# Mutations at the interface of a minibinder and a barstar domain protein

The starting design was a 66-residue minibinder that rested its first and third helices against a barstar (barnase inhibitor) domain-containing protein from Streptomyces. All structures and binding effects described here were predicted computationally, not measured.

Target sequence: MLSLCSRHHEPVGIDVELHSARPARNWRKSRATLLQSSYGHGDALADAIGSLQLLGVPGRLTAVDLYGDALMNEQVAAVALGEIPALRQRCTDDRQLAALDDLARLLEQCASTPGSYLWFQGD

Starting binder sequence: GAWERYKRFRAQYRGRPPSPEEAKAFLRKNFSPGDPSAWLSVQKLKGRYPQHREVLERFYREVLRQ

Co-folded model of the target and the binder:
């Protein structure tokens, strides 16, 4: 059985950052609000999300634009966190699972930190 | 700004990862030593291209950090 989260041939990356306030697009300013990040998964996160998008799976995480950026506030992050278990069940690639687990930790911290944002930065 | 230049660099290498030299050339071209944006760009490149982590960490430490 093929993993539903594999089969993305173009290496696309999503950087994920947790910020204490709405981040600026100026890296000097956005560094000042940066709390945590997830950069270490290469293309695994985007591959997982892209595969689910191709299957039409609905949700906040599958709505992330792989080629743009998106912000989630703490309320949206809480909804997205609830989606992680189902998405994990669709992935069998250890790299994709590690990426989703790292994302889950950031979503949890965002959901519990008033005023915070999770910033998805695609290609 | 630095964010847009980083995104363009990633888009340029969407089909294949950059070599260590291409990644260092990007950093050299876009950041002066001591620029706070250099640190962030290096963290992102190390994460996106883990096969180059040690080379990029050394380059940051020796060239970009004041």
């Amino acid at each position: 059985m093929l993993s539903l989260c594999s089969r993305h041939h173009e290496p696309v990356g999503i950087d994920v950052e947790l910020h204490s306030a709405r981040p600026a697009r100026n890296w000097r300013k956005s560094r000042a609000t940066l709390l945590q990040s997830s950069y270490g998964h290469g293309d695994a996160l985007a591959d997982a999300i892209g595969s689910l998008q191709l299957l039409g799976v609905p949700g906040r995480l599958t709505a992330v634009d792989l080629y743009g950026d998106a912000l989630m506030n703490e309320q949206v992050a809480a909804v997205a966190l609830g989606e992680i278990p189902a998405l994990r069940q669709r992935c069998t690639d250890d790299r994709q699972l590690a990426a989703l687990d790292d994302l889950a930790r950031l979503l949890e911290q965002c959901a519990s930190t008033p005023g915070s944002y999770l910033w998805f930065q695609g290609d | 700004g630095a964010w847009e230049r980083y995104k363009r660099f990633r888009a340029q290498y969407r089909g294949r990862p950059p070599s260590p030299e291409e990644a260092k050339a990007f950093l050299r071209k876009n950041f002066s030593p001591g620029d706070p944006s250099a640190w962030l760009s290096v963290q992102k490149l190390k994460g996106r291209y883990p096969q180059h982590r040690e080379v990029l960490e050394r380059f940051y430490r020796e060239v970009l950090r004041q």

The interface centred on target Trp27, which was surrounded by binder Ala2, Trp3 and Tyr6 from helix 1 and Ser37, Leu40, Ser41 and Lys44 from helix 3. Binder Arg10 formed salt bridges with target Asp15 and Asp123, as did binder Lys44 with target Asp15 and Glu17. Each round was compared with the current lead, the best design up to that point. Residues below belong to the binder unless assigned to the target.

## Round 1: p.Ser41Ala + p.Gln43Glu

The takeaway for p.Ser41Ala + p.Gln43Glu was that predicted binding improved, and both mutations were carried forward. These helix 3 positions kept their partners, target Trp27 and Tyr39 respectively. Phe31 also came against target Trp27, while Arg14 left target Tyr67. Alanine favors helices and may have suited the indole ring better than a hydroxyl did, although neither mutation was tested alone.

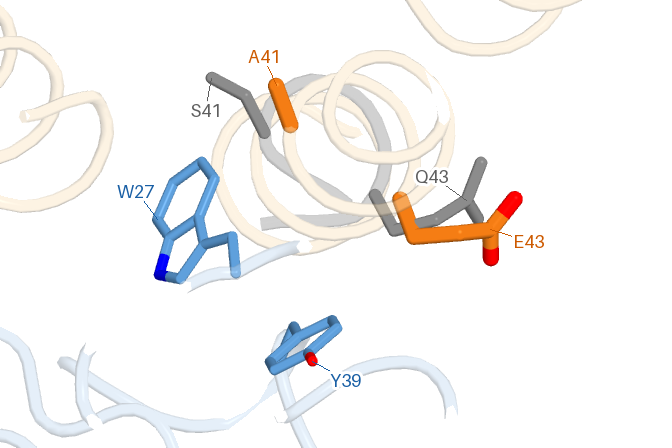
p.Ser41Ala + p.Gln43Glu beside target Trp27 and Tyr39, with old side chains gray, new ones orange and target residues blue. Here and below, any dashes link polar atoms that lie close in one sampled model; the text goes by what most predictions agree on, which may be fewer bonds.

## Round 2: p.Arg14Trp + p.Ser37Asp

When introduced into the current lead, p.Arg14Trp + p.Ser37Asp impaired predicted binding. Loop residue 14 exchanged its salt bridge with target Asp123 for broader packing along target Glu10, Pro11 and Val12. Asp37 paired with target Arg28, which serine had only grazed. The new contacts apparently did not offset the losses, which included a hydrogen bond from Lys7 to the backbone of target Gly122.

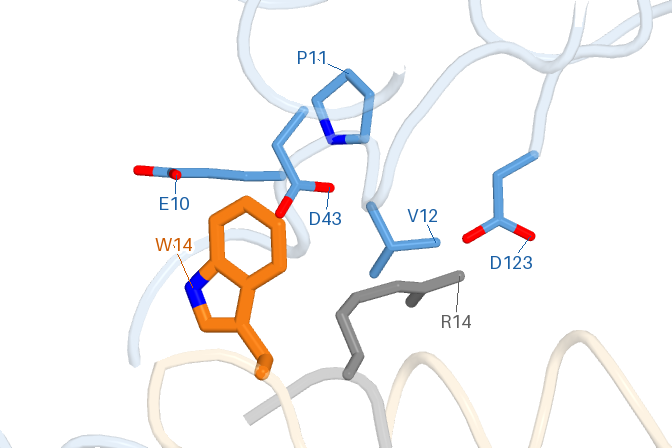
p.Arg14Trp with target Glu10, Pro11, Val12 and Asp123.

## Round 3: p.Arg10Ala + p.Phe31Arg

The pair p.Arg10Ala + p.Phe31Arg was predicted to disfavor complex formation strongly, and no reliable binding arrangement emerged. Alanine could not reproduce the salt bridges from Arg10 to target Asp15 and Asp123, or its hydrogen bond to the backbone of target Gly13. Arg31 put a charge where a loop phenylalanine had met target Trp27. Either change could have been responsible.

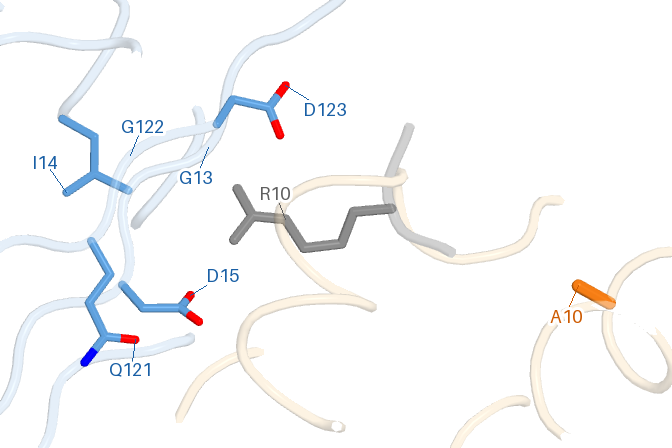
p.Arg10Ala, overlaid on the earlier pose, with target Gly13, Asp15 and Asp123.

## Round 4: p.Arg14Phe + p.Leu40Phe + p.Lys44Glu

Introducing p.Arg14Phe + p.Leu40Phe + p.Lys44Glu sharply lowered predicted affinity and left the binder's placement uncertain. Lys44 had paired with target Asp15 and Glu17, so a glutamate there was probably repelled. Extra bulk at position 40, beside target Trp27, and loss of the Arg14 salt bridge may have contributed.

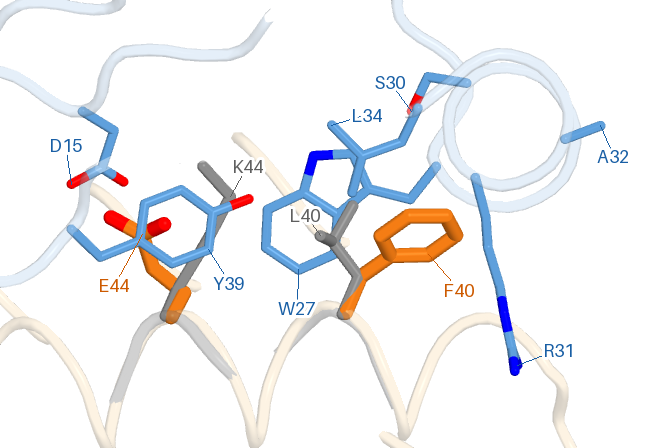
p.Leu40Phe + p.Lys44Glu, overlaid on the earlier pose, with target Asp15, Trp27 and Tyr39.

## Round 5: p.Phe31Ile + p.Gly47Leu

The main point about p.Phe31Ile + p.Gly47Leu was that it greatly weakened the modelled interaction, leaving no dependable complex. Isoleucine removed an aromatic partner of target Trp27. Gly47, in helix 3, had lain just within reach of target Tyr39 and Gly40, where there may have been no room for leucine.

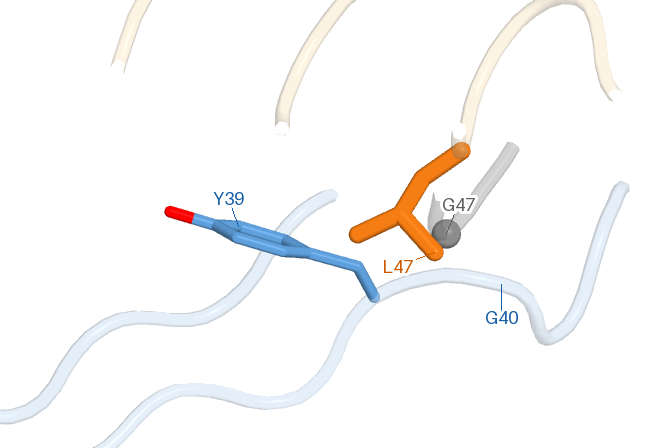
p.Gly47Leu with target Tyr39 and Gly40.

## Round 6: p.Arg14Met + p.Leu40Lys

For p.Arg14Met + p.Leu40Lys, predicted binding held roughly steady, and the current lead was retained. Met14 gave up the salt bridge to target Asp123, and Trp3 lost part of its packing. Lys40 still lay against target Trp27, as leucine had, while adding a salt bridge to target Glu17 and a hydrogen bond to target Ser30. Gains and losses may have cancelled.

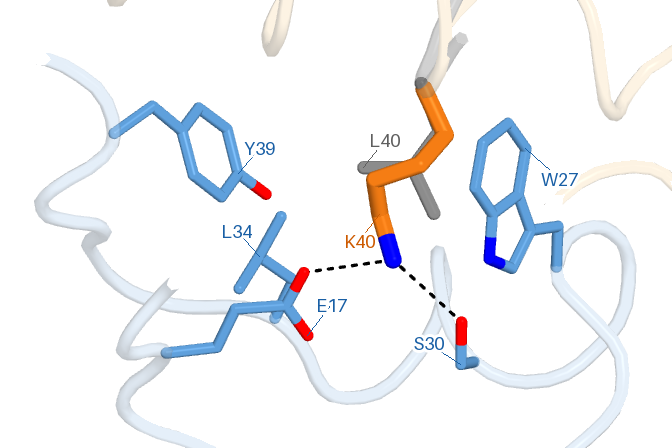
p.Leu40Lys with target Glu17, Trp27 and Ser30.

## Round 7: p.Trp39Gln + p.Lys44Met + p.Arg48Val

Placed in helix 3, p.Trp39Gln + p.Lys44Met + p.Arg48Val severely impaired predicted binding, and the binder could not be positioned with confidence. Glutamine replaced a ring that had covered target Arg31 and Leu34. Being uncharged, Met44 could not form salt bridges with target Asp15 and Glu17, nor Val48 with target Asp43, so packing and charge pairing probably suffered together.

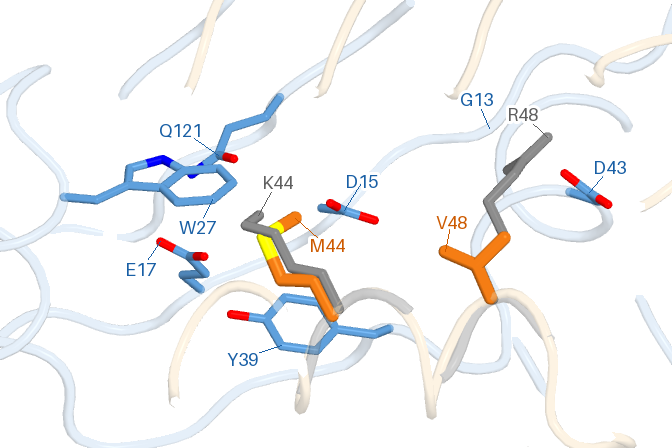
p.Lys44Met + p.Arg48Val, overlaid on the earlier pose, with target Asp15, Glu17 and Asp43.

## Round 8: p.Ser37Asn + p.Glu43Lys + p.Arg48Pro

In the prediction, p.Ser37Asn + p.Glu43Lys + p.Arg48Pro heavily disfavored complex formation and gave no trustworthy structure of the pair. Proline removed the salt bridge to target Asp43 and may have distorted helix 3. Its effect could not be separated from the charge reversal beside target Tyr39 or the larger residue 37 near target Trp27.

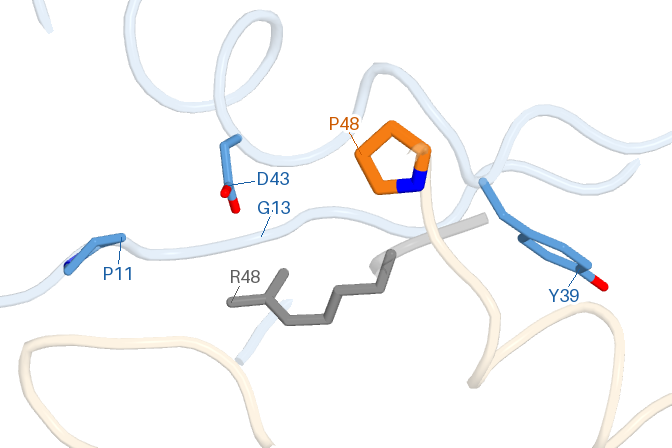
p.Arg48Pro, overlaid on the earlier pose, with target Pro11, Tyr39 and Asp43.

## Round 9: p.Ser37Phe + p.Glu43Tyr

Introducing p.Ser37Phe + p.Glu43Tyr greatly lowered expected affinity, with no well-defined complex. Ser37 had only brushed target Trp27 and Arg28, and Glu43 had rested on target Tyr39. Although aromatic rings can extend such contacts, here they may have crowded helix 3 away from the surface.

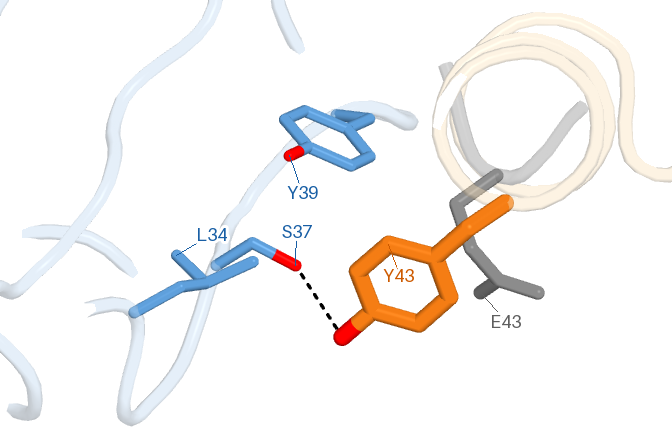
p.Glu43Tyr with target Leu34, Ser37 and Tyr39.

## Round 10: p.Arg14Tyr + p.Pro36Asp

The loop mutations p.Arg14Tyr + p.Pro36Asp left the predicted interaction about as strong as before and were not kept. Tyr14 leaned on target Pro11 in place of target Glu10 and Asp123. Asp36 made no lasting contact, whereas proline had engaged target Arg28 and Arg31. The contacts did not explain why these losses cost so little.

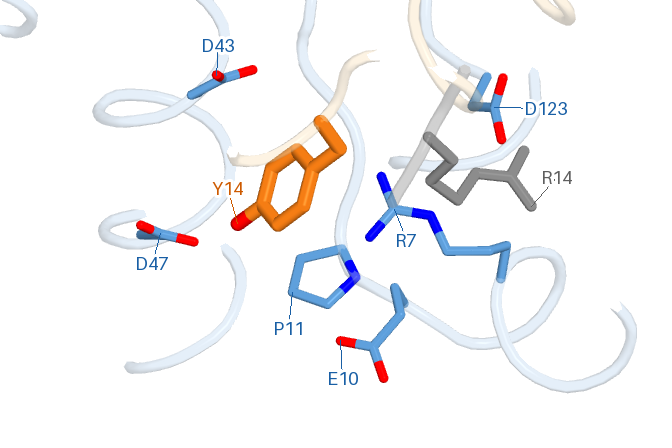
p.Arg14Tyr with target Glu10, Pro11 and Asp123.

## Round 11: p.Leu40Val + p.Lys44Arg

The result for p.Leu40Val + p.Lys44Arg was that computed binding deteriorated. Val40 stayed on target Trp27 and also reached target Arg31. Arg44 kept the salt bridge to target Glu17 but lost lysine's contacts with target Asp15, Trp27, Tyr39 and Gln121. This suggested that the site depended on lysine's slender shape as well as its charge, though valine may have shared the cost.

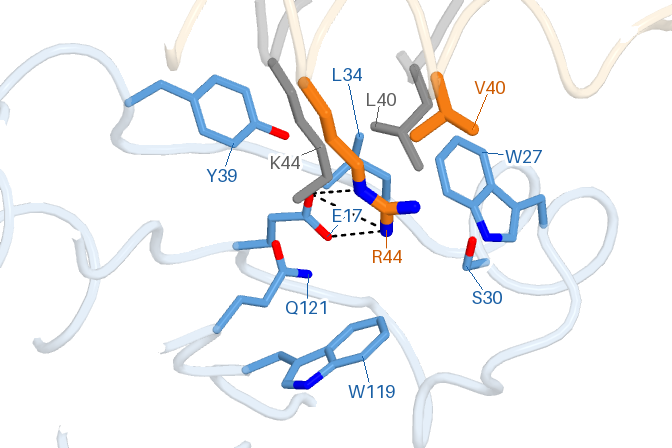
p.Leu40Val + p.Lys44Arg with target Glu17, Trp27, Tyr39 and Gln121.

## Round 12: p.Ala2Gly + p.Arg48Gly

When introduced into this binder, p.Ala2Gly + p.Arg48Gly impaired modelled binding. Without its methyl group, residue 2 scarcely reached target Trp27, and residue 48 lost its salt bridge to target Asp43. Glycine's flexibility may also have loosened both helices.

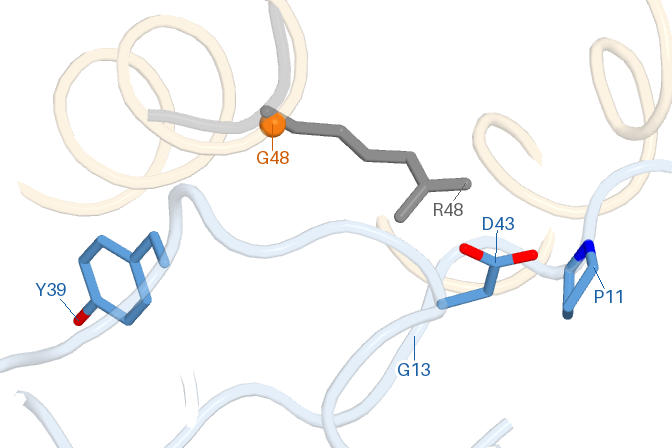
p.Arg48Gly with target Tyr39 and Asp43.

## Round 13: p.Tyr6Thr + p.Ala41Ser

The pair p.Tyr6Thr + p.Ala41Ser was predicted to disfavor complex formation markedly, leaving the binding mode unresolved. Tyr6 had lain against target Trp27 and hydrogen-bonded to target Asp15, and threonine was probably too short to stand in for it. Ser41 restored the starting hydroxyl beside target Trp27, which may have added to the loss.

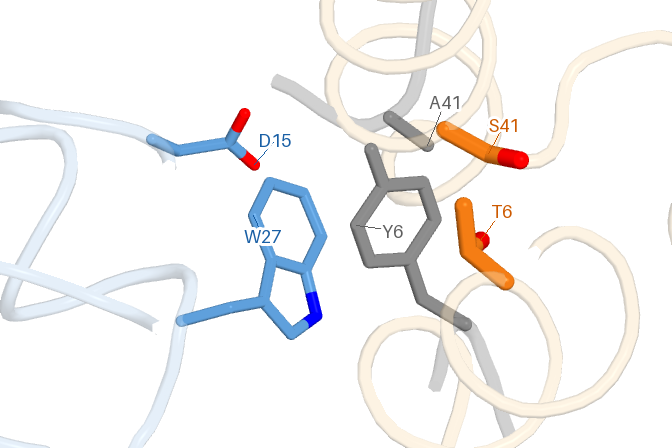
p.Tyr6Thr + p.Ala41Ser with target Asp15 and Trp27.

## Round 14: p.Tyr6His + p.Ala11Arg

Introducing p.Tyr6His + p.Ala11Arg into helix 1 greatly raised predicted affinity, and this variant became the current lead. His6 kept a ring against target Trp27 but lost the hydrogen bond to target Asp15. Arg11 just reached target Asp123, where alanine had made no stable contact, and Arg14 regained target Tyr67. A smaller ring and more positive charge near an acidic patch may have helped, but the contacts did not account for so large a gain.

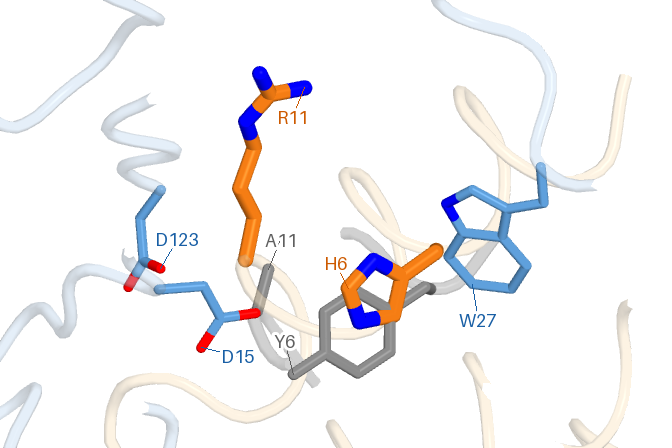
p.Tyr6His + p.Ala11Arg with target Asp15, Trp27 and Asp123.

## Round 15: p.Arg14Asp + p.Gly47Glu

The essential finding for p.Arg14Asp + p.Gly47Glu was a much weaker predicted interaction, without a credible docked arrangement. Arg14 had lain along target Glu10 and paired with target Asp123, both of which would be expected to repel aspartate. Glu47 added bulk and charge near target Tyr39 and Gly40.

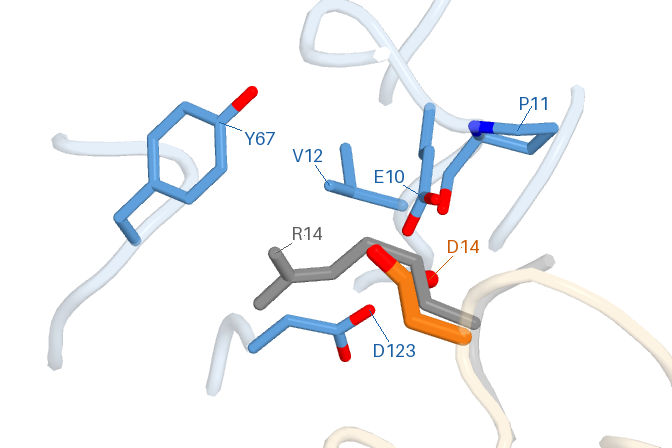
p.Arg14Asp, overlaid on the earlier pose, with target Glu10, Tyr67 and Asp123.

## Round 16: p.Gly1Ser + p.Gly15Gln + p.Lys46Val

With p.Gly1Ser + p.Gly15Gln + p.Lys46Val, predicted binding improved, and all three mutations were kept. None of these positions had been in steady contact with the target. Afterwards, terminal Ser1 grazed target Arg25 and loop residue Gln15 grazed target Glu10, while Val46 in helix 3 remained uninvolved. The benefit may have been indirect, since Trp3 regained packing on target Asp69 and formed a hydrogen bond to target Gln121.

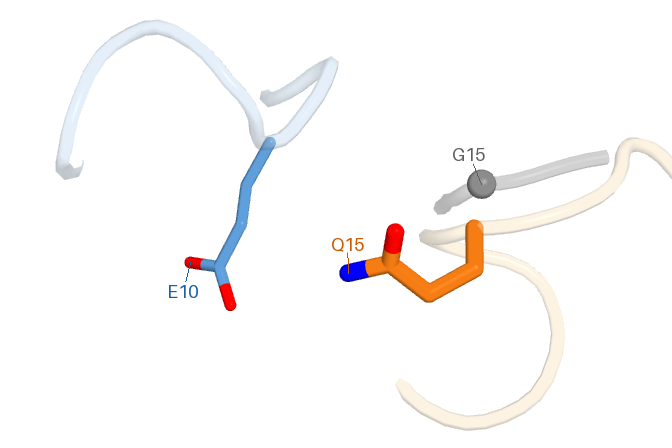
p.Gly15Gln with target Glu10.

## Round 17: p.Ala41Val + p.Gly47Phe

Added to the current lead, p.Ala41Val + p.Gly47Phe severely impaired predicted binding, and no reliable complex was obtained. Branched valine may have been too large for alanine's place against target Trp27, and phenylalanine may have collided with target Tyr39 and Gly40.

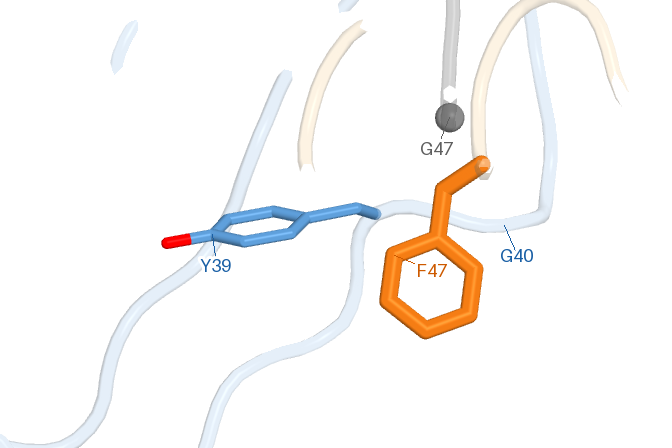
p.Gly47Phe with target Tyr39 and Gly40.

## The resulting design and the target's preferences

The best design came from round 16 and was predicted to bind far better than the start. It carried p.Gly1Ser + p.Tyr6His + p.Ala11Arg + p.Gly15Gln + p.Ser41Ala + p.Gln43Glu + p.Lys46Val, and its interface was modelled with confidence.

Final binder sequence: SAWERHKRFRRQYRQRPPSPEEAKAFLRKNFSPGDPSAWLAVEKLVGRYPQHREVLERFYREVLRQ

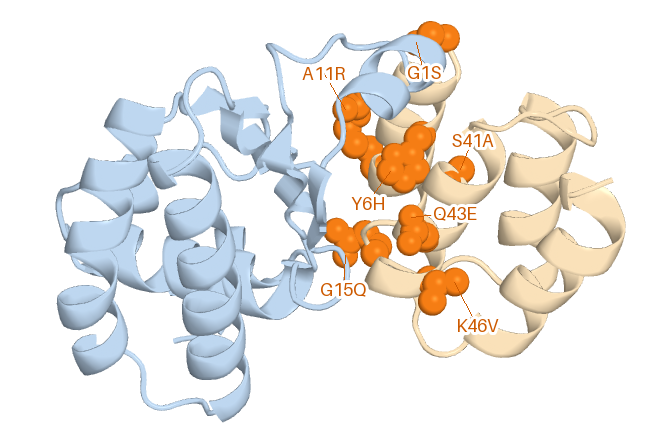
The final complex, with the target pale blue, the binder pale orange and side chains that differ from the start as orange spheres.

The predictions favored a binder that enclosed target Trp27 with rings at positions 3, 6 and 31, alanines at 2 and 41, and an aliphatic chain at 40, where lysine was tolerated in place of leucine. They also favored positive charge facing the target's acids: Lys44 at target Asp15 and Glu17, Arg10 at target Asp15 and Asp123, Lys7 at target Asp69, and Arg11, Arg14 and Arg48 around target Asp123. Position 14 was comparatively permissive, accepting methionine or tyrosine.

Because mutations always came in combination, the cautions for single positions remained inferences. The predictions disfavored replacing Arg10, Lys44 or Arg48, placing acids at 14 or 44, removing the rings at 6 or 31, and enlarging Ser37, Ala41 or Gly47, where helix 3 appeared to leave little room against the target.